Biochemist: The target is a B30.2/SPRY domain-containing protein from unclassified Rotaria.

Target sequence: MASQEQNSCEGFISSYKINIRILQSKLTIGAEHCQTKKVYRTEMDQDDVNNITQNICETCQHLFELLHELIENDGICSNKSLKLIEQETKLLLNVTLTVGFGRVSRQFNMEFQLESVQLDDITRLENIINEHTRRLEQLEWNANDRFDHATKLTSIWENEFKFQNLSPTDHVYLSDNDCTIRCQTHNNQERAIQDTQAYFGSSFGVRRMPTTEFTTETSSKEAIVITNQSFFPSNNKRYQSIRFNLHLSGSLKSDKILIGVVYQPNNKQWSNIASSDDTWLLNVGSGSIQHSNFSPRQYTWPIRPISLLSKDNANRTSHVDVLFDIHSRCLAFRIDDQTEDQWAFYLPKNLRIDQLYPIVILNSSTVSISIDI

Starting minibinder: SFRRQARRLARRLRNPPTFRRFLRAQAIYIRREEGVNDPDEIEDRIRQRYVGVFLRIDHERVDRQFDRLHRWLS

Co-folded model of the target and the binder:
């Protein structure tokens, strides 16, 4: 198998991407400016290493290890430092080593001159374009535009999502080709039946069977659904998002509206899936995030829940975006077009992201939730 | 505000020695005060606590800093 760490290393110092490698008993130092994409390099044999390092490094491997340590520590270690000095046509890489012997200290300097490497104009422009694209993605993420960018890209590239009812409960009502979920409650159905029976019967009173347990069964029922496809069906896409449209009729004071993701739902007991270690949720009503075993929330800095609550709106529509950035492994939520700070989760590296599924949990018939295409 | 505070910290963490010291201080606190010694669990706690900050930093730099933290914890 190939050696992984003894023949090459790469890192960033100042505004440069530095690479060090040993090939055929020679050590190569390369530097590429992160913005202009100017490239500099030098190549040294054993004699060059001995001369430039004043015999402090006897072999190319010794110098490689020294430079590797400096790059791993961002150019500064306890008694040594690496500095880059730009000149007109060269880049100087200066390594300073300070050695102390009681009250005496000595400073050793090693200077490596990297020569400019000419790239053809097309290659240089492509490298600049790629770096600017990367910087723009970072700026969009920092400026809270990442949801709009990812939502637009996802709608172009994603398969159609639909809800699927894998729950054994009968509280799930799917409509609009399984793209809309509502919670069914039996209390309203039973009340309507009893009122009809009382209306039709002469002196036939409201007849309650010894099934009073049936009426107690209807309290605190939840509809729980996941999507038919994993939220992340491919590891090659950087951003994944899904938008849920909410239609709200009536007060939301006590309603539970939970939206998020669940890991490996096929292995879960549905009665407690909301409190599972593998479930990450936004409570839409309170704007708070929840994950039962990822505590404490007081350590998530900074924390600002975003609430969707409306005190007395009769009918209202809203949307909730769920976004995941595969590179940073951060899950985020947005309610409507709010640009304030968003709650986010970091998903552990051990999770197989292709087994994450969007999940919706409702306990009220006054709320319907649709997947936006 | 949270957004402003996260931006200010993220800007300071662009300096790699500052970032490294920050992570080591967090890891020491987690070991001493929370009793967690597993480097993977330490990383998960730090990443979740500062998710709003790390989202504002180049992900490759964040990953590299945590790889260094793992080696230091070993």

Structural biologist: All structures and outcomes here are computed predictions, without experimental confirmation.

Biochemist: What does the first step, R49->H + L55->M + H59->F, do to the binder?

Structural biologist: In helix 3, R49 makes a backbone hydrogen bond with target W301, while L55 lies against target C330 and bonds through its backbone to Q138. H59, in helix 4, grazes target Q138, R238 and H327. The variant outperforms the start in silico and becomes the best design so far. H49 now meets target F294 and hydrogen-bonds to R297, and M55 nestles among target W141, S328, C330 and W343. F59 rests on target H327 and S328, with a backbone bond to Q138. Fuller packing probably helps, though no single substitution can take the credit.

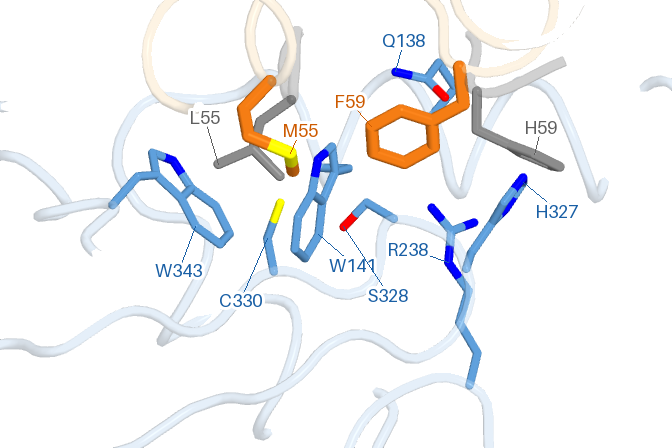
L55->M + H59->F near target W141, H327 and W343, with old side chains gray, new ones orange and target residues blue. Throughout, dashed lines are the polar contacts of just the one model drawn; the discussion ignores those that don't recur across predictions.

Biochemist: What about I30->D + G52->N + E60->Y?

Structural biologist: I30, in helix 2, lightly touches target R297, G52 in helix 3 skims target Y299 and W301, and E60 in helix 4 brushes target R134. This step underperforms badly and is dropped. No reliable bound arrangement emerges, so contacts cannot explain why.

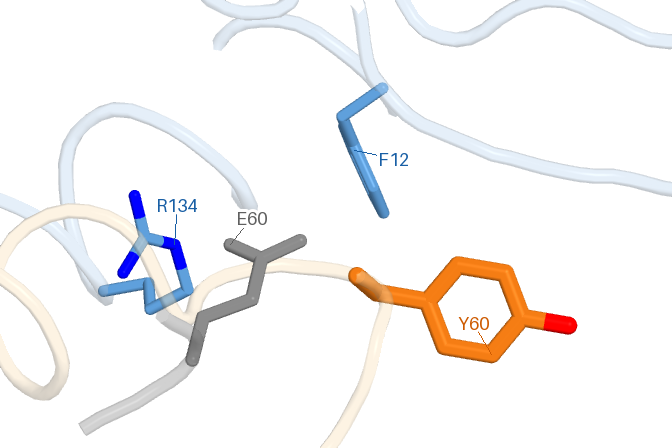
E60->Y near target F12 and R134, with the variant overlaid on the earlier pose.

Biochemist: And R56->L + F59->Y + E60->R?

Structural biologist: R56 only grazes target N142 and W301, as E60 does R134, while F59 sits against target H327 and S328. The combination outperforms the best design so far and is kept. Y59 contacts target R238 and hydrogen-bonds to H327, whereas L56 and R60 find no lasting partner. Tyrosine's hydroxyl may suit this polar patch, but its effect is not isolated.

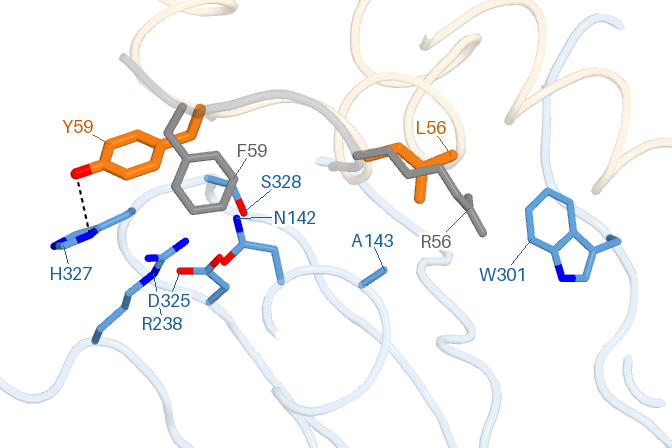
F59->Y + R56->L near target N142, R238 and H327.

Biochemist: How does E43->A + G52->H fare?

Structural biologist: E43, in helix 3, forms a salt bridge with target K349, and G52 now shares a backbone hydrogen bond with target Y299. The pair underperforms by a wide margin and is discarded, with no dependable placement of the binder. Alanine cannot keep the salt bridge, and histidine may crowd a close backbone approach that glycine permits.

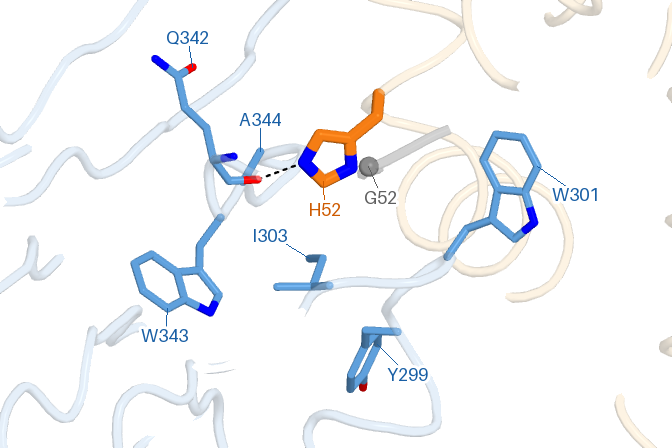
G52->H among target Y299, W301 and W343.

Biochemist: What happens with E43->K + R47->E + G52->N?

Structural biologist: Besides those E43 and G52 contacts, this affects R47 in helix 3, which leans on target Y346. It underperforms severely and is set aside. The binding geometry is uncertain, but lysine could repel target K349, and position 52 again gains a side chain it may lack room for.

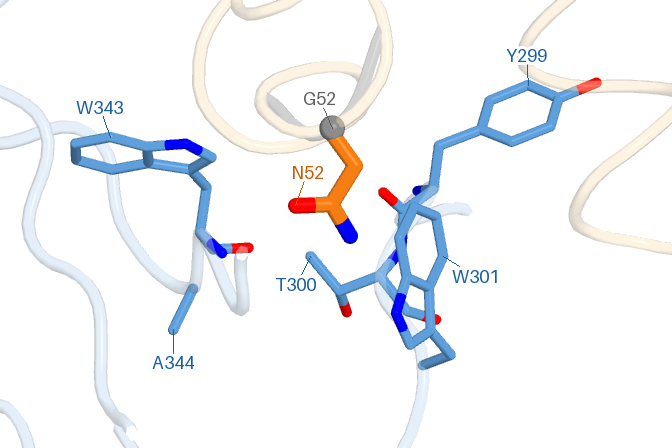
G52->N near target Y299, T300 and W301, with the variant overlaid on the earlier pose.

Biochemist: What about Q26->E + E43->D + V51->I?

Structural biologist: Q26, in helix 2, has no regular partner, E43 pairs with target K349, and V51 in helix 3 fits against target C330 and W343. The variant greatly underperforms in silico and is dropped. Yet E26 gains a salt bridge to target R297, D43 keeps the one to K349, and I51 additionally reaches target F345 and Y346. Binder Y59 does lose target R238, but the contacts do not readily explain so large a decline.

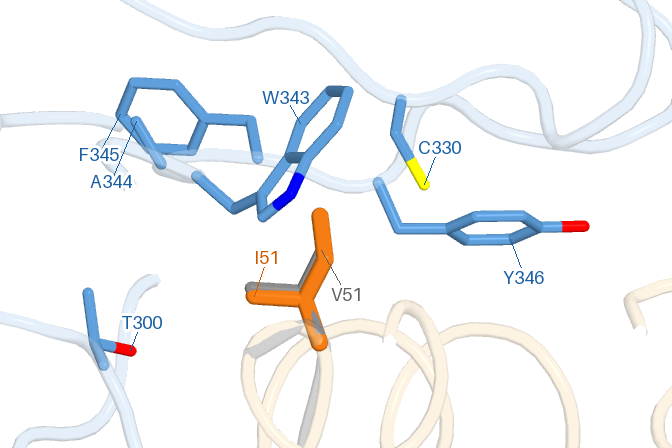
V51->I near target C330, W343, F345 and Y346, with the old binder overlaid on the new pose.

Biochemist: And E43->Y + H49->T?

Structural biologist: E43 holds its salt bridge, while H49 packs against and hydrogen-bonds to target R297, also pairing backbones with target Y299. This step underperforms, so neither substitution stays. The binder shifts, Y43 merely brushes target Y346, and T49 retains only the backbone bond. Losing both positively charged target partners is a plausible cause.

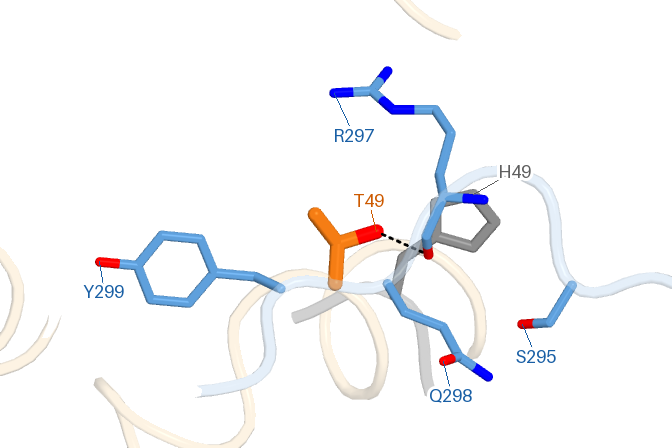
H49->T beside target R297, Q298 and Y299.

Biochemist: What comes of E43->Y + R47->F + Q48->A?

Structural biologist: E43 and R47 engage target K349 and Y346, respectively. Q48, on the same helix, lies against target F294 and F345 and hydrogen-bonds to the backbone of A344 and Y346. The trio underperforms heavily and is rejected. The model cannot place it with confidence, perhaps because three polar side chains disappear together.

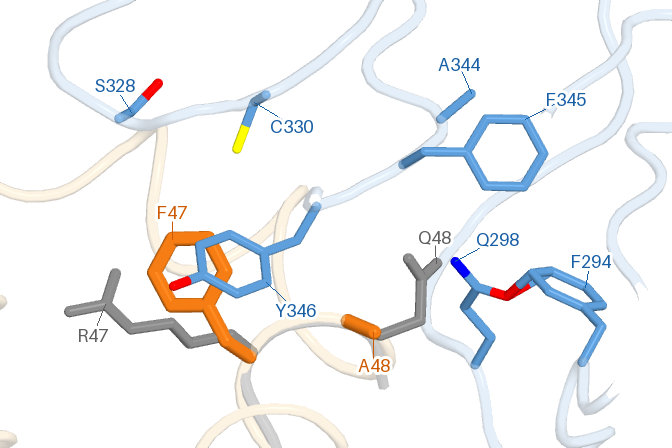
Q48->A + R47->F near target A344, F345 and Y346, with the variant overlaid on the earlier pose.

Biochemist: How about F2->Y + D40->Q + Q48->T?

Structural biologist: F2, in helix 1, rests on target W301, D40 in helix 3 skims target K349, and Q48 makes those backbone bonds. The result underperforms and is not kept. Y2 only grazes target Y299, Q40 has no stable contact, and T48 keeps just target F294. Threonine is probably too short to replace glutamine's hydrogen bonds.

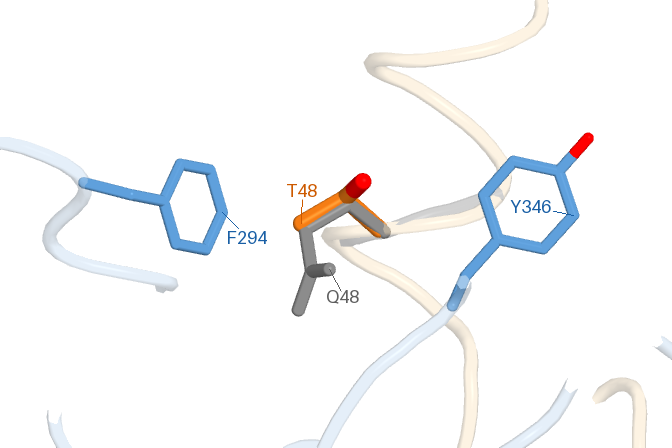
Q48->T near target F294 and Y346, with the old binder overlaid on the new pose.

Biochemist: And Q48->A alone?

Structural biologist: Q48 again starts out bonded to the target backbone at A344 and Y346. This single substitution underperforms by a large margin, so glutamine stays. A48 touches target Y346, and binder D44 gains a hydrogen bond to that residue, apparently without compensating. Here the effect is isolated, suggesting that glutamine's reach and its amide, which both donates and accepts hydrogen bonds, anchor the helix.

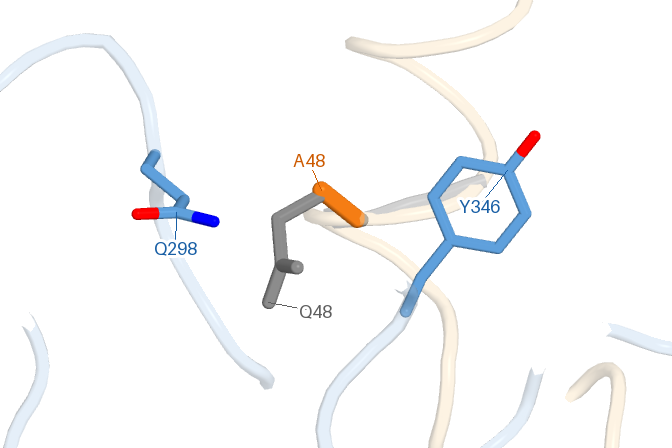
Q48->A near target Q298 and Y346, with the old binder overlaid on the new pose.

Biochemist: What does M55->N do?

Structural biologist: M55 sits against target S328, C330 and W343. Asparagine outperforms it in silico and is carried forward. N55 still meets target C330 and W343 and adds side-chain and backbone hydrogen bonds to target R146. The site seems to reward a compact polar group that preserves packing while engaging the nearby arginine.

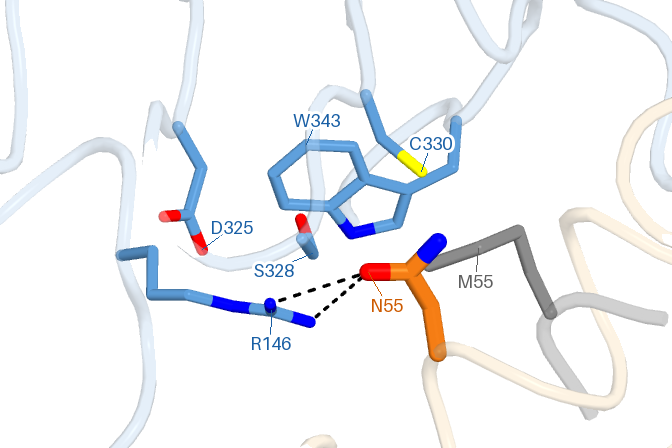
M55->N among target R146, C330 and W343.

Biochemist: What about F2->P + T18->V + G52->P?

Structural biologist: F2 now lies on target P302, T18 in helix 2 has no consistent contact, and G52 lightly touches target Y299 and W301. The variant underperforms the best design so far and is dropped. P2 meets target W301 and P52 presses against Y299 and W301. Binder V51 gains target F345 and Y346, but both it and N55 lose target C330. Proline may distort this stretch of helix 3, though the other substitutions could contribute.

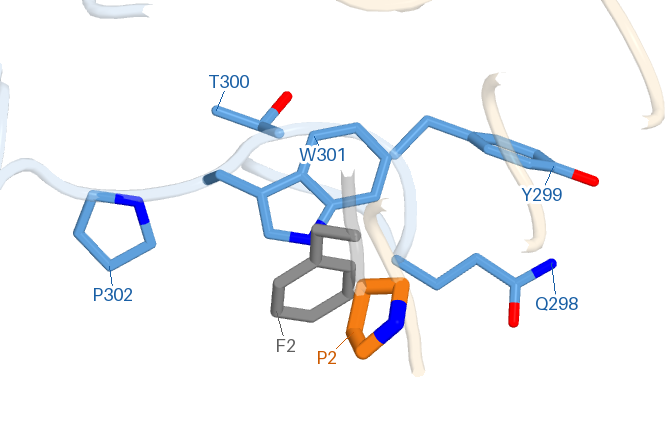
F2->P near target W301 and P302.

Biochemist: And Y29->R + R61->E?

Structural biologist: Y29, in helix 2, brushes target R297, and R61 in helix 4 has no persistent partner. This pair outperforms the best design so far and is kept. R29 sits near the like charge of target R297, normally unfavorable, and E61 makes no regular contact, so neither directly explains the gain. Binder R21 acquires a salt bridge with target D74, hinting at an indirect benefit.

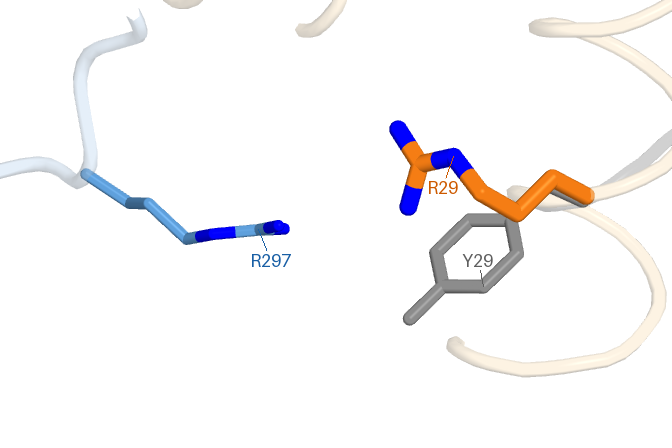
Y29->R beside target R297, with the old binder overlaid on the new pose.

Biochemist: Which design is best overall?

Structural biologist: That one, carrying Y29->R + R49->H + L55->N + R56->L + H59->Y + E60->R + R61->E. It far outperforms the start in silico, with a confidently predicted interface.

Final sequence: SFRRQARRLARRLRNPPTFRRFLRAQAIRIRREEGVNDPDEIEDRIRQHYVGVFNLIDYREVDRQFDRLHRWLS

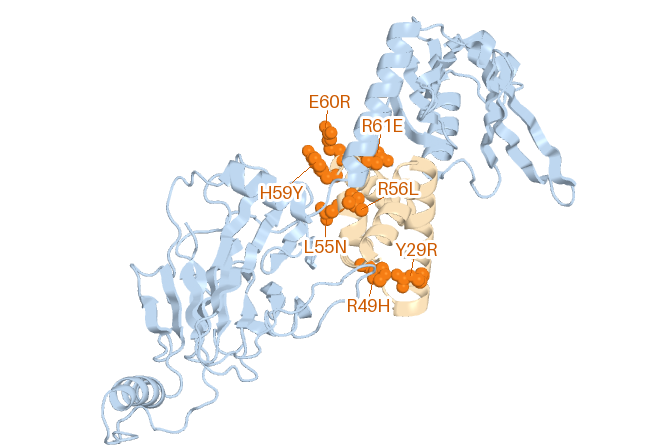
The final complex, with the target pale blue, the binder pale orange and side chains differing from the start as orange spheres.

Biochemist: So what does this target want from a binder?

Structural biologist: The predictions favor an interface centered on helix 3. The clearest evidence supports two amides: glutamine at 48, reaching the target backbone at A344 and Y346, and asparagine at 55, bonding to target R146.

Combined substitutions more tentatively favor histidine at 49 against target R297, valine at 51 against target C330 and W343, glycine at 52, and tyrosine at 59 against target H327. Binder R47 engages target Y346, while R20 and R21 supply positive charge opposite target D74.

The predictions argue against shortening Q48. Every variant replacing G52 or E43 also underperforms, although always alongside other substitutions, so both are safer left unchanged.